The target is riboflavin synthase from bacteria, and the binder is a nanobody.

Target sequence: MFTGIIQGKGEILFSKQFSDGLKLRVLMNELRTGLELGASVAVSGVCLTVVNFQGAWAEFDVIQETLDRSNLEMLQVGSHTNIERSLKMGDELGGHQVNGHIDCRAQILQIEQSPRNRKIWIELAPHWNRYLVPKGWIAVDGVSLTVVDVESDRFSVCLIPETLSRTTLGNATQTTHLNLEFDHQTKVIVESIERILPKFLEKVT
Starting nanobody, numbered straight along the chain: EVQLVESGGGLVQAGGSLRLSCVASGITNGDNLMAWYRQPPGNERDWVATIYKDKIDYADSVKGRFTVSRDNAKNTLYLQMNSLEPEDTATYYCWDNEEEIWGQGTLVTVSS

The two are predicted to dock like this:
């Protein structure tokens, strides 16, 4: 369980593709402290399990299904990633509920720069539109963000100076692919209505 | 082909010092992560220290006694070991992150 509040940036030290997944080695610096084998870490919003560590780095095995849905195989050695360690019992909840289960990846379509803030427009496949609500939540590369505008084929979020400085989103460009995780509570509500409402309407007609 | 060759091991008395070298044959990235490991007799390999660019991390058991350095002009990684204890007796290995290769090891024996 995560919150979408990034604790720091990691660096990809090693990335090796296999037929059924990917091995990643990530420099975590101070965030490595107290990490145990089997712990969960969000790497650019992807919940991964620590399978090895030494010094300041941790190693993860990524299954192919996760690679198909995320940007992890696009990360090169030297790339930076957003890091969040899993919540402990009694931790404060910043942001929102983030599972680290990426729904899809999407490209930045447009960047609107202002003196202190940045608004980005992100590609939205029609299927996902139903899970976005203006002023609702989305996780973008593991960063908890408020949805600003929702259109049929794109949506926007606003990046404040803190987010730009503390996360990889500060370096994002129109060539950047982002991991998207839609709000779990919104998904549950929408899917429940879609399942129940046709049955209800059938009974009253 | 990249190969790692450790040298400088030997017998030393407790409290003594020894300097190990790891020469990389072939061209390696000078900023690449490299590490020292050691394998005590009859035990598994233990991590000793890691160098990546200018950052160096040490295992708690060696911190303050061991120092890592790198000479990129010579493609050589060094481990300076001071205040040696009998518990430091092991075969010391150099490891390269990029190629995922080990050296052959060099034996260090610390007598009491």
């Amino acid at each position: 369980m995560f919150t979408g509040i990034i604790q720091g940036k990691g660096e990809i030290l090693f990335s090796k593709q296999f037929s059924d997944g990917l091995k990643l080695r990530v420099l975590m610096n101070e965030l490595r402290t107290g990490l145990e084998l089997g712990a969960s870490v969000a790497v650019s919003g992807v919940c991964l399990t620590v399978v090895n560590f030494q010094g300041a780095w941790a190693e993860f095995d990524v299954i192919q299904e996760t690679l198909d849905r995320s940007n992890l195989e696009m990360l090169q050695v030297g790339s930076h990633t957003n890091i969040e360690r899993s919540l402990k019992m009694g931790d404060e909840l910043g942001g929102h509920q983030v599972n680290g289960h990426i729904d899809c990846r999407a490209q930045i379509l447009q960047i609107e720069q202002s003196p202190r803030n940045r608004k980005i427009w992100i590609e939205l496949a029609p299927h996902w539109n139903r899970y976005l609500v203006p002023k609702g939540w989305i996780a973008v590369d593991g960063v908890s963000l408020t949805v600003v505008d929702v259109e049929s084929d794109r949506f926007s979020v606003c990046l404040i100076p803190e987010t730009l400085s503390r996360t990889t989103l500060g370096n994002a460009t129109q060539t950047t692919h982002l991991n998207l995780e839609f709000d779990h509570q919104t998904k549950v509500i929408v899917e429940s209505i879609e399942r129940i409402l046709p049955k209800f309407l059938e009974k009253v007609t | 082909e990249v190969q790692l060759v450790e040298s400088g091991g030997g017998l030393v008395q407790a409290g003594g010092s020894l300097r190990l070298s790891c020469v990389a044959s072939g061209i390696t990235n000078g900023d690449n992560l490299m590490a020292w490991y050691r394998q005590p007799p009859g035990n598994e390999r233990d991590w000793v220290a890691t160098i990546y660019k200018d950052k160096i991390d040490y295992a708690d058991s060696v911190k303050g006694r061991f120092t890592v350095s790198r000479d990129n002009a010579k493609n050589t990684l060094y481990l300076q070991m001071n205040s040696l204890e009998p518990e430091d007796t092991a075969t010391y290995y150099c490891w390269d992150n990029e190629e995922e290769i080990w050296g052959q090891g060099t034996l260090v024996t610390v007598s009491s």

Everything below about poses and binding comes from structure prediction; none of it was measured.

Round 1 tried p.Asn29Phe + p.Lys55Arg on the starting nanobody. The pair was a better predicted binder than the start, so both mutations became part of the baseline. Residue 55 sits in CDR2, where the original lysine hydrogen-bonded to the target's Asn29, and the new arginine kept that bond. Residue 29 of the binder, in CDR1, had no steady contact with the target as asparagine or as phenylalanine. Lysine and arginine are both long and positively charged, which probably explains why the bond survived, but the contacts don't show where the gain came from.

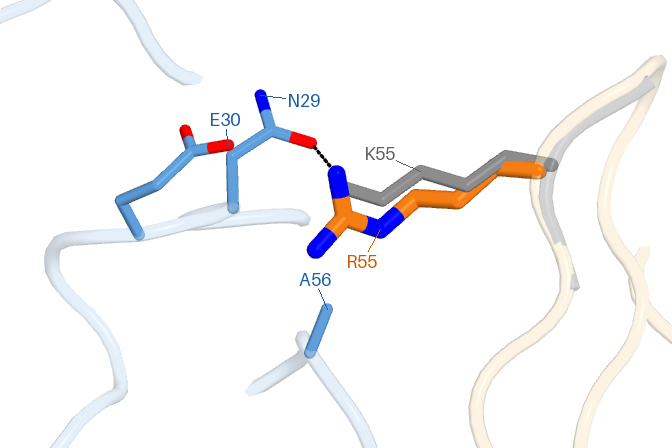
Close-up of p.Lys55Arg, with the old side chain in gray, the new one in orange and the target's Asn29, Glu30 and Ala56 in blue. These views use one predicted model apiece and draw its polar contacts as dashes; the text follows the consensus of the predictions, so the two can differ.

Round 2 tested p.Asp54Glu + p.Asp57Trp, both in CDR2. Predicted affinity was about the same, and the baseline stayed put. Residue 54 made no steady contact before or after. Asp57 had only grazed the target's Gly55 and Ala56, whereas Trp57 lay against Leu27 and Ala56. A large aromatic ring suits that greasy spot, yet the extra packing brought no visible net benefit.

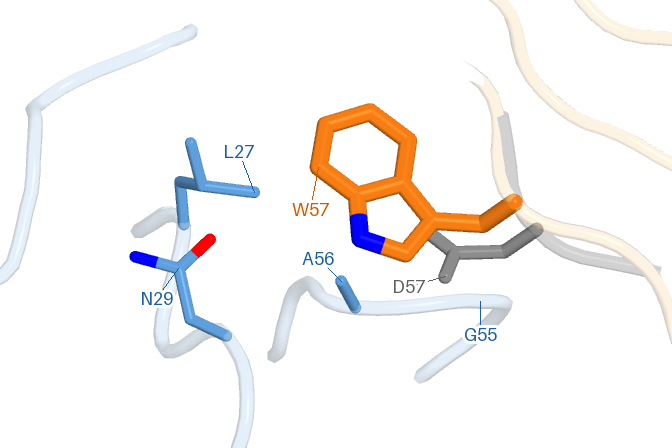
Close-up of p.Asp57Trp with the target's Leu27, Asn29, Gly55 and Ala56.

Round 3 combined p.Asp57Thr + p.Glu100Tyr. This version was predicted to bind far worse and was dropped. In the baseline, Glu100 of CDR3 packed against the target's Phe14 and formed salt bridges with its Lys23 and Arg25, at the cost of sitting near the like-charged Glu59. With the two changes, the model no longer settled on a pose it could trust. Tyrosine has no negative charge to offer Lys23 and Arg25, which is a likely reason, though Asp57Thr changed at the same time.

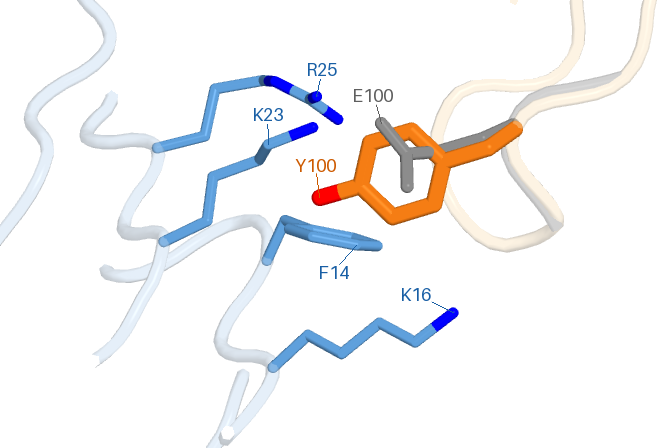
Close-up of p.Glu100Tyr, the variant laid onto the earlier design's pose, with the target's Phe14, Lys16, Lys23 and Arg25.

Round 4 took p.Tyr52Arg + p.Arg55His, again in CDR2. It came out a far poorer predicted binder, so the baseline held. Tyr52 had hydrogen-bonded to the target's Glu11 and packed over Glu11, Leu13 and Leu27. Arg52 gained a salt bridge with Glu11 but lost the rest, His55 no longer held the target's Asn29, and the nanobody shifted to a different pose. Perhaps one new charge pair could not replace an aromatic ring resting on two leucines; the two mutations were not separated.

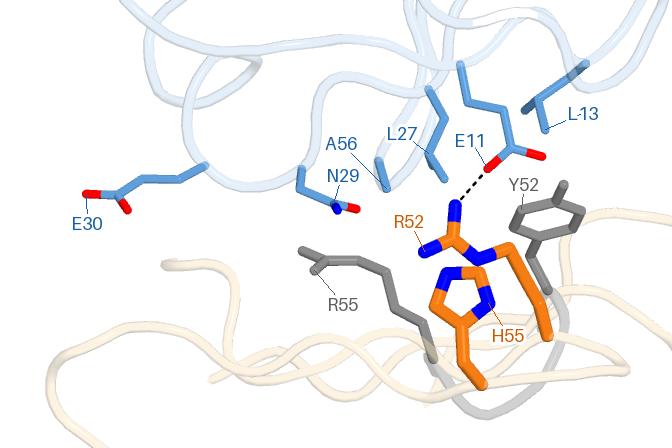
Close-up of p.Tyr52Arg and p.Arg55His with the target's Glu11, Leu13, Leu27, Asn29, Glu30 and Ala56.

In round 5 the mutations were p.Lys53Glu + p.Asn97Tyr. Predicted affinity was far lower, and neither was kept. Lys53, in CDR2, had made a salt bridge with the target's Glu11. Asn97, in CDR3, used its side chain to hydrogen-bond to the backbone of the target's Leu13 and to Arg25, with a further bond to Arg25 from its own backbone. No trustworthy pose came back for the variant. Glu53 would put a negative charge where the target already has one, a plausible cause of trouble, but Asn97Tyr may have contributed just as much.

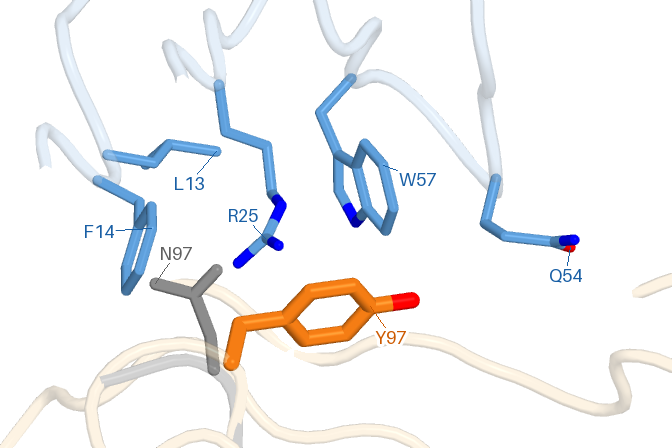
Close-up of p.Asn97Tyr, the variant laid onto the earlier design's pose, with the target's Leu13, Phe14, Arg25, Gln54 and Trp57.

Round 6 paired p.Leu33Tyr + p.Asp57Trp. The result was predicted to bind far worse than the baseline, which carried on unchanged. Leu33, in CDR1, had packed on the target's Leu13 and Trp57, and that arrangement was no longer predicted with any confidence. Since Asp57Trp had been harmless alongside Asp54Glu in round 2, suspicion falls on Leu33Tyr: tyrosine is bulkier than leucine and brings a polar hydroxyl to an oily contact.

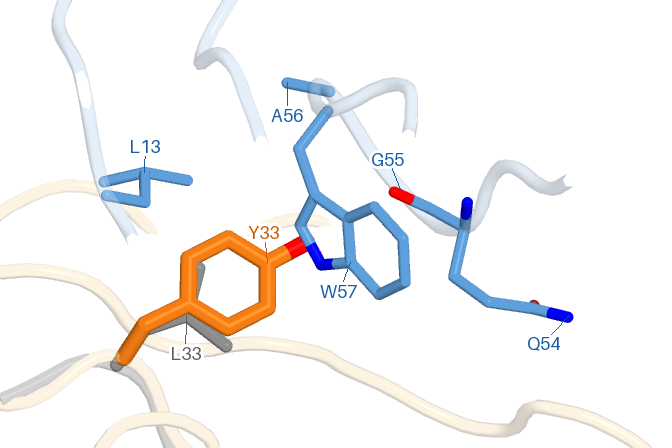
Close-up of p.Leu33Tyr, the variant laid onto the earlier design's pose, with the target's Leu13, Gln54, Gly55, Ala56 and Trp57.

Round 7 went with p.Asp57Phe + p.Glu100Tyr. Again the design was a far poorer predicted binder, and it was set aside. Asp57 had contributed little beyond a light touch on the target's Gly55 and Ala56, while Glu100 had its salt bridges to Lys23 and Arg25. The prediction gave no dependable placement for either new side chain. As in round 3, losing the acid at 100 is the likelier culprit, although phenylalanine at 57 was never tried without it.

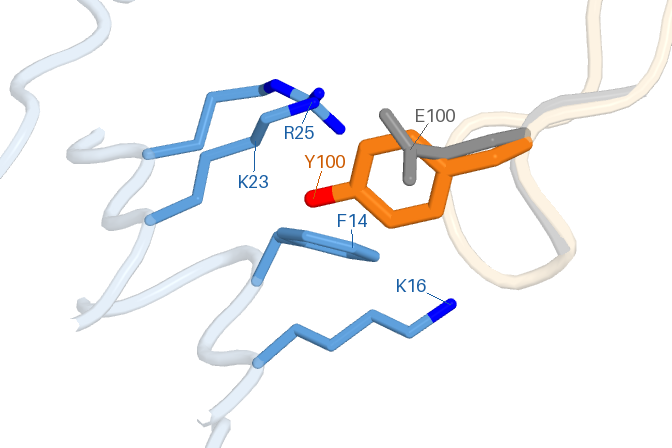
Close-up of p.Glu100Tyr, the variant laid onto the earlier design's pose, with the target's Phe14, Lys16, Lys23 and Arg25.

Round 8 brought together p.Leu33Phe + p.Glu100Trp. Predicted affinity dropped by a large margin, leaving the baseline in place. Two anchors changed at once: Leu33, packed on the target's Leu13 and Trp57, and Glu100, bridged to Lys23 and Arg25. The model could not place the variant reliably. Tryptophan might still have stacked near Phe14, but it carries no charge to answer the two basic residues. How much Leu33Phe added can't be told.

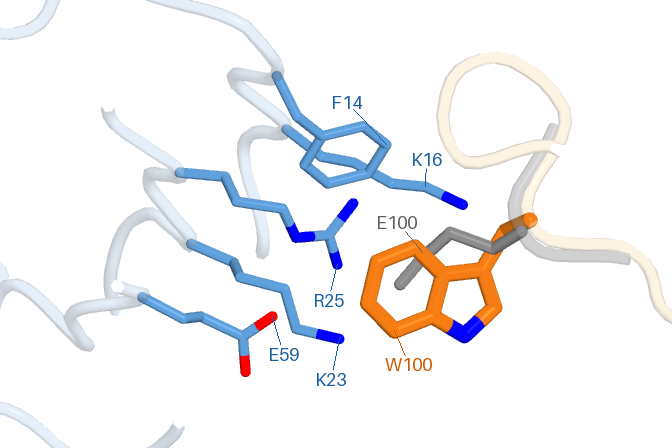
Close-up of p.Glu100Trp, the variant laid onto the earlier design's pose, with the target's Phe14, Lys16, Lys23, Arg25 and Glu59.

Round 9 used p.Leu33Met + p.Asn97Ser, two fairly gentle swaps on paper. The variant was nonetheless predicted to bind far worse, and the baseline stood. Methionine is still hydrophobic and serine is still polar, yet a confident pose was lost. Serine is shorter than asparagine and has no amide, so it may not have been able to make the same bonds to the target's Leu13 backbone and Arg25. Methionine's share is unknown.

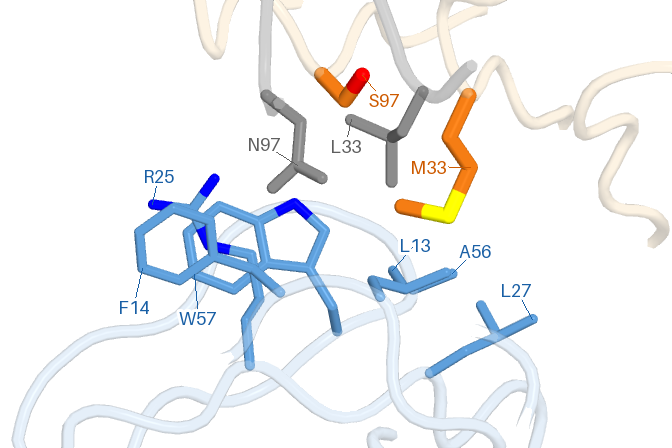
Close-up of p.Leu33Met and p.Asn97Ser with the target's Leu13, Phe14, Arg25, Leu27, Ala56 and Trp57.

Round 10 made the changes p.Arg55Tyr + p.Asn97Leu. It proved a far poorer predicted binder and was not adopted. Arg55 had been hydrogen-bonded to the target's Asn29, and Asn97 to Leu13 and Arg25; neither replacement could be placed with confidence. Leucine's side chain cannot hydrogen-bond at all, which would cost the Asn97 side-chain contacts, but Arg55Tyr can't be cleared of blame.

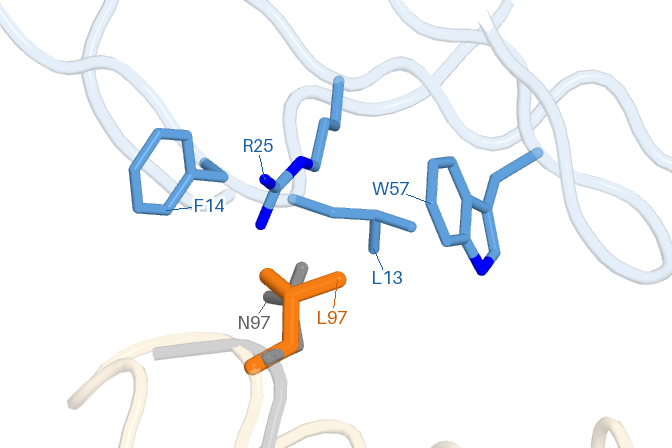
Close-up of p.Asn97Leu with the target's Leu13, Phe14, Arg25 and Trp57.

Round 11 introduced p.Asp54Thr + p.Glu98Arg. This pair was predicted to bind better, and both mutations joined the baseline. Residue 54 still had no steady partner on the target, and residue 98, in CDR3, only brushed the target's Phe14 before and after. The contacts therefore don't account for the gain. One possibility is overall charge: the pair removed two negative charges and added a positive one.

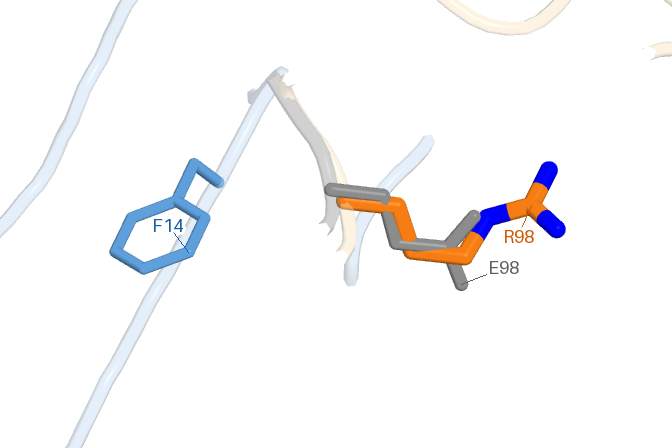
Close-up of p.Glu98Arg with the target's Phe14.

Round 12 examined p.Arg55Val + p.Trp95Phe. Predicted affinity was far lower, so the round 11 design remained the baseline. There, Arg55 hydrogen-bonded to the target's Asn29, packed on Asn29 and Ala56, and formed a salt bridge with Glu30, while Trp95 of CDR3 lay against Arg25. All of this lacked a credible pose in the variant. Valine has no polar group to hold Asn29, and phenylalanine is a smaller aromatic than tryptophan; either loss could have mattered.

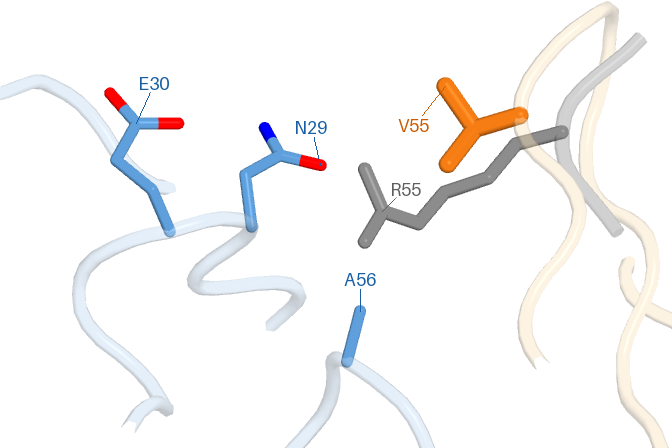
Close-up of p.Arg55Val with the target's Asn29, Glu30 and Ala56.

Round 13 put in p.Arg55Ser + p.Glu100Thr. The variant was a poorer predicted binder, a plain loss rather than a drastic one, and was not carried forward. The nanobody moved to a different pose: Ser55 had no steady contact, while Thr100 packed on the target's Arg105, Ala106 and His177 and hydrogen-bonded to Gln107 and His177. Uncharged threonine could not keep the salt bridges to Lys23 and Arg25, which may have loosened the original docking.

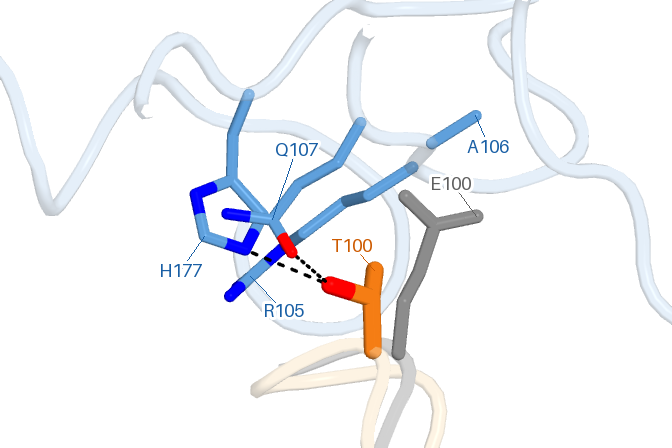
Close-up of p.Glu100Thr, the old binder laid onto the new pose, with the target's Arg105, Ala106, Gln107 and His177.

Round 14 swapped in p.Met34Val + p.Arg55Gln. It was a better predicted binder, and both changes entered the baseline. Residue 34, in CDR1, touched nothing steadily on the target in either form. Gln55 kept the hydrogen bond to the target's Asn29 but gave up arginine's packing and its salt bridge with Glu30. Glutamine is polar enough to hold Asn29 without a charge; why the design improved despite fewer contacts is not evident.

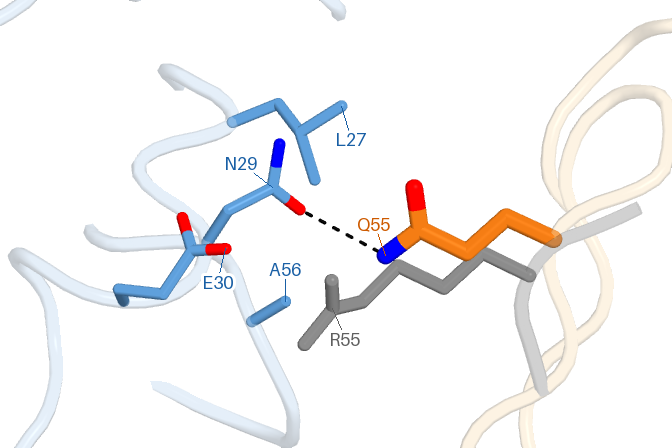
Close-up of p.Arg55Gln with the target's Leu27, Asn29, Glu30 and Ala56.

Round 15 altered two CDR3 positions, p.Asn97Glu + p.Glu100Leu. The double mutant was predicted to bind far worse, and the baseline was retained. Asn97's hydrogen bonds and Glu100's salt bridges were both put at stake, and no convincing pose emerged. Leucine could still offer grease to the target's Phe14, but nothing to Lys23 and Arg25. The contribution of Asn97Glu remains open.

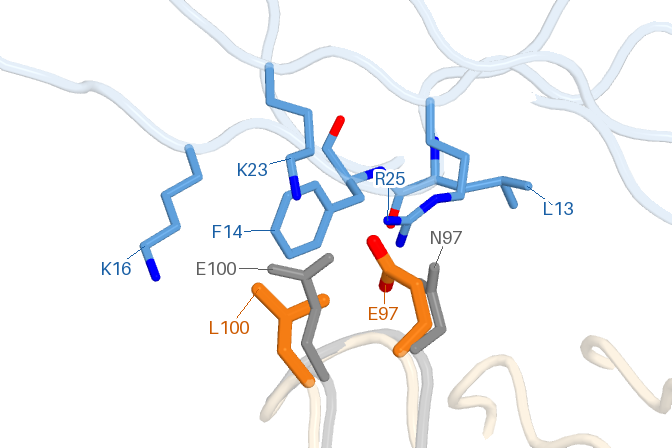
Close-up of p.Glu100Leu and p.Asn97Glu, the variant laid onto the earlier design's pose, with the target's Leu13, Phe14, Lys16, Lys23 and Arg25.

Round 16 joined p.Leu33Tyr + p.Glu100Asp. Predicted affinity was far lower, and the baseline was unchanged. Aspartate keeps the negative charge but is shorter than glutamate, so it may not have reached Lys23 and Arg25 as well. Leu33Tyr had already been in a failed pair in round 6, however, so this round says little about aspartate itself.

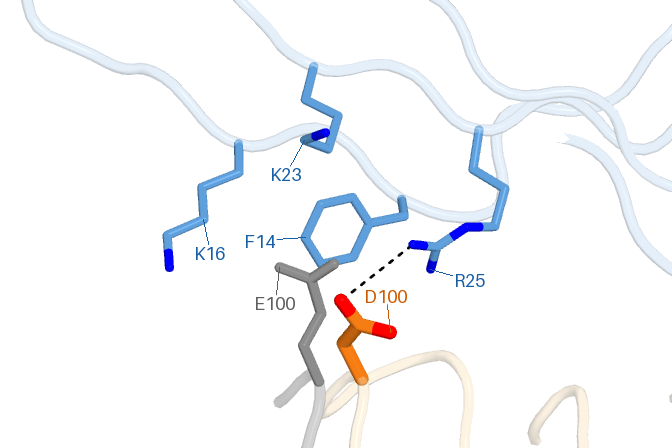
Close-up of p.Glu100Asp with the target's Phe14, Lys16, Lys23 and Arg25.

The best design was therefore the one from round 14, carrying p.Asn29Phe + p.Met34Val + p.Asp54Thr + p.Lys55Gln + p.Glu98Arg relative to the start. It was a far better predicted binder than the starting nanobody, with a confidently predicted interface.

Final sequence: EVQLVESGGGLVQAGGSLRLSCVASGITFGDNLVAWYRQPPGNERDWVATIYKTQIDYADSVKGRFTVSRDNAKNTLYLQMNSLEPEDTATYYCWDNREEIWGQGTLVTVSS

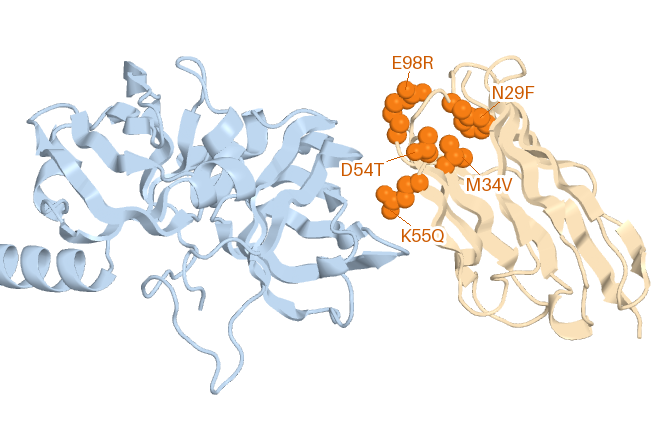
The whole final complex, target in pale blue and binder in pale orange, with the side chains that differ from the start shown as orange spheres.

What does this target want from a binder? The predictions favor an acid at 100, long enough to pair with the target's Lys23 and Arg25; every replacement there lost, though always with a partner mutation. They favor asparagine at 97, where tyrosine, serine, leucine and glutamate all came out in losing pairs, and leucine at 33, against the target's Leu13, where tyrosine, phenylalanine and methionine did too. Tyr52 over Leu13 and Leu27, Lys53 facing Glu11 and Trp95 beside Arg25 and Trp57 also look worth keeping, on the thinner evidence of one losing pair each.

Position 55 is more forgiving: lysine, arginine and glutamine all held the target's Asn29, so a long polar side chain seems to be what counts, not charge. Histidine, tyrosine, valine and serine there all appeared in losing pairs. Position 57 accepted tryptophan without gain. The improvements came in pairs that mostly changed residues with little or no contact (29, 34, 54 and 98), so the predictions favor leaving the anchors alone and exploring around them. Avoid putting a negative charge opposite Glu11, or trading the acid at 100 for a neutral side chain.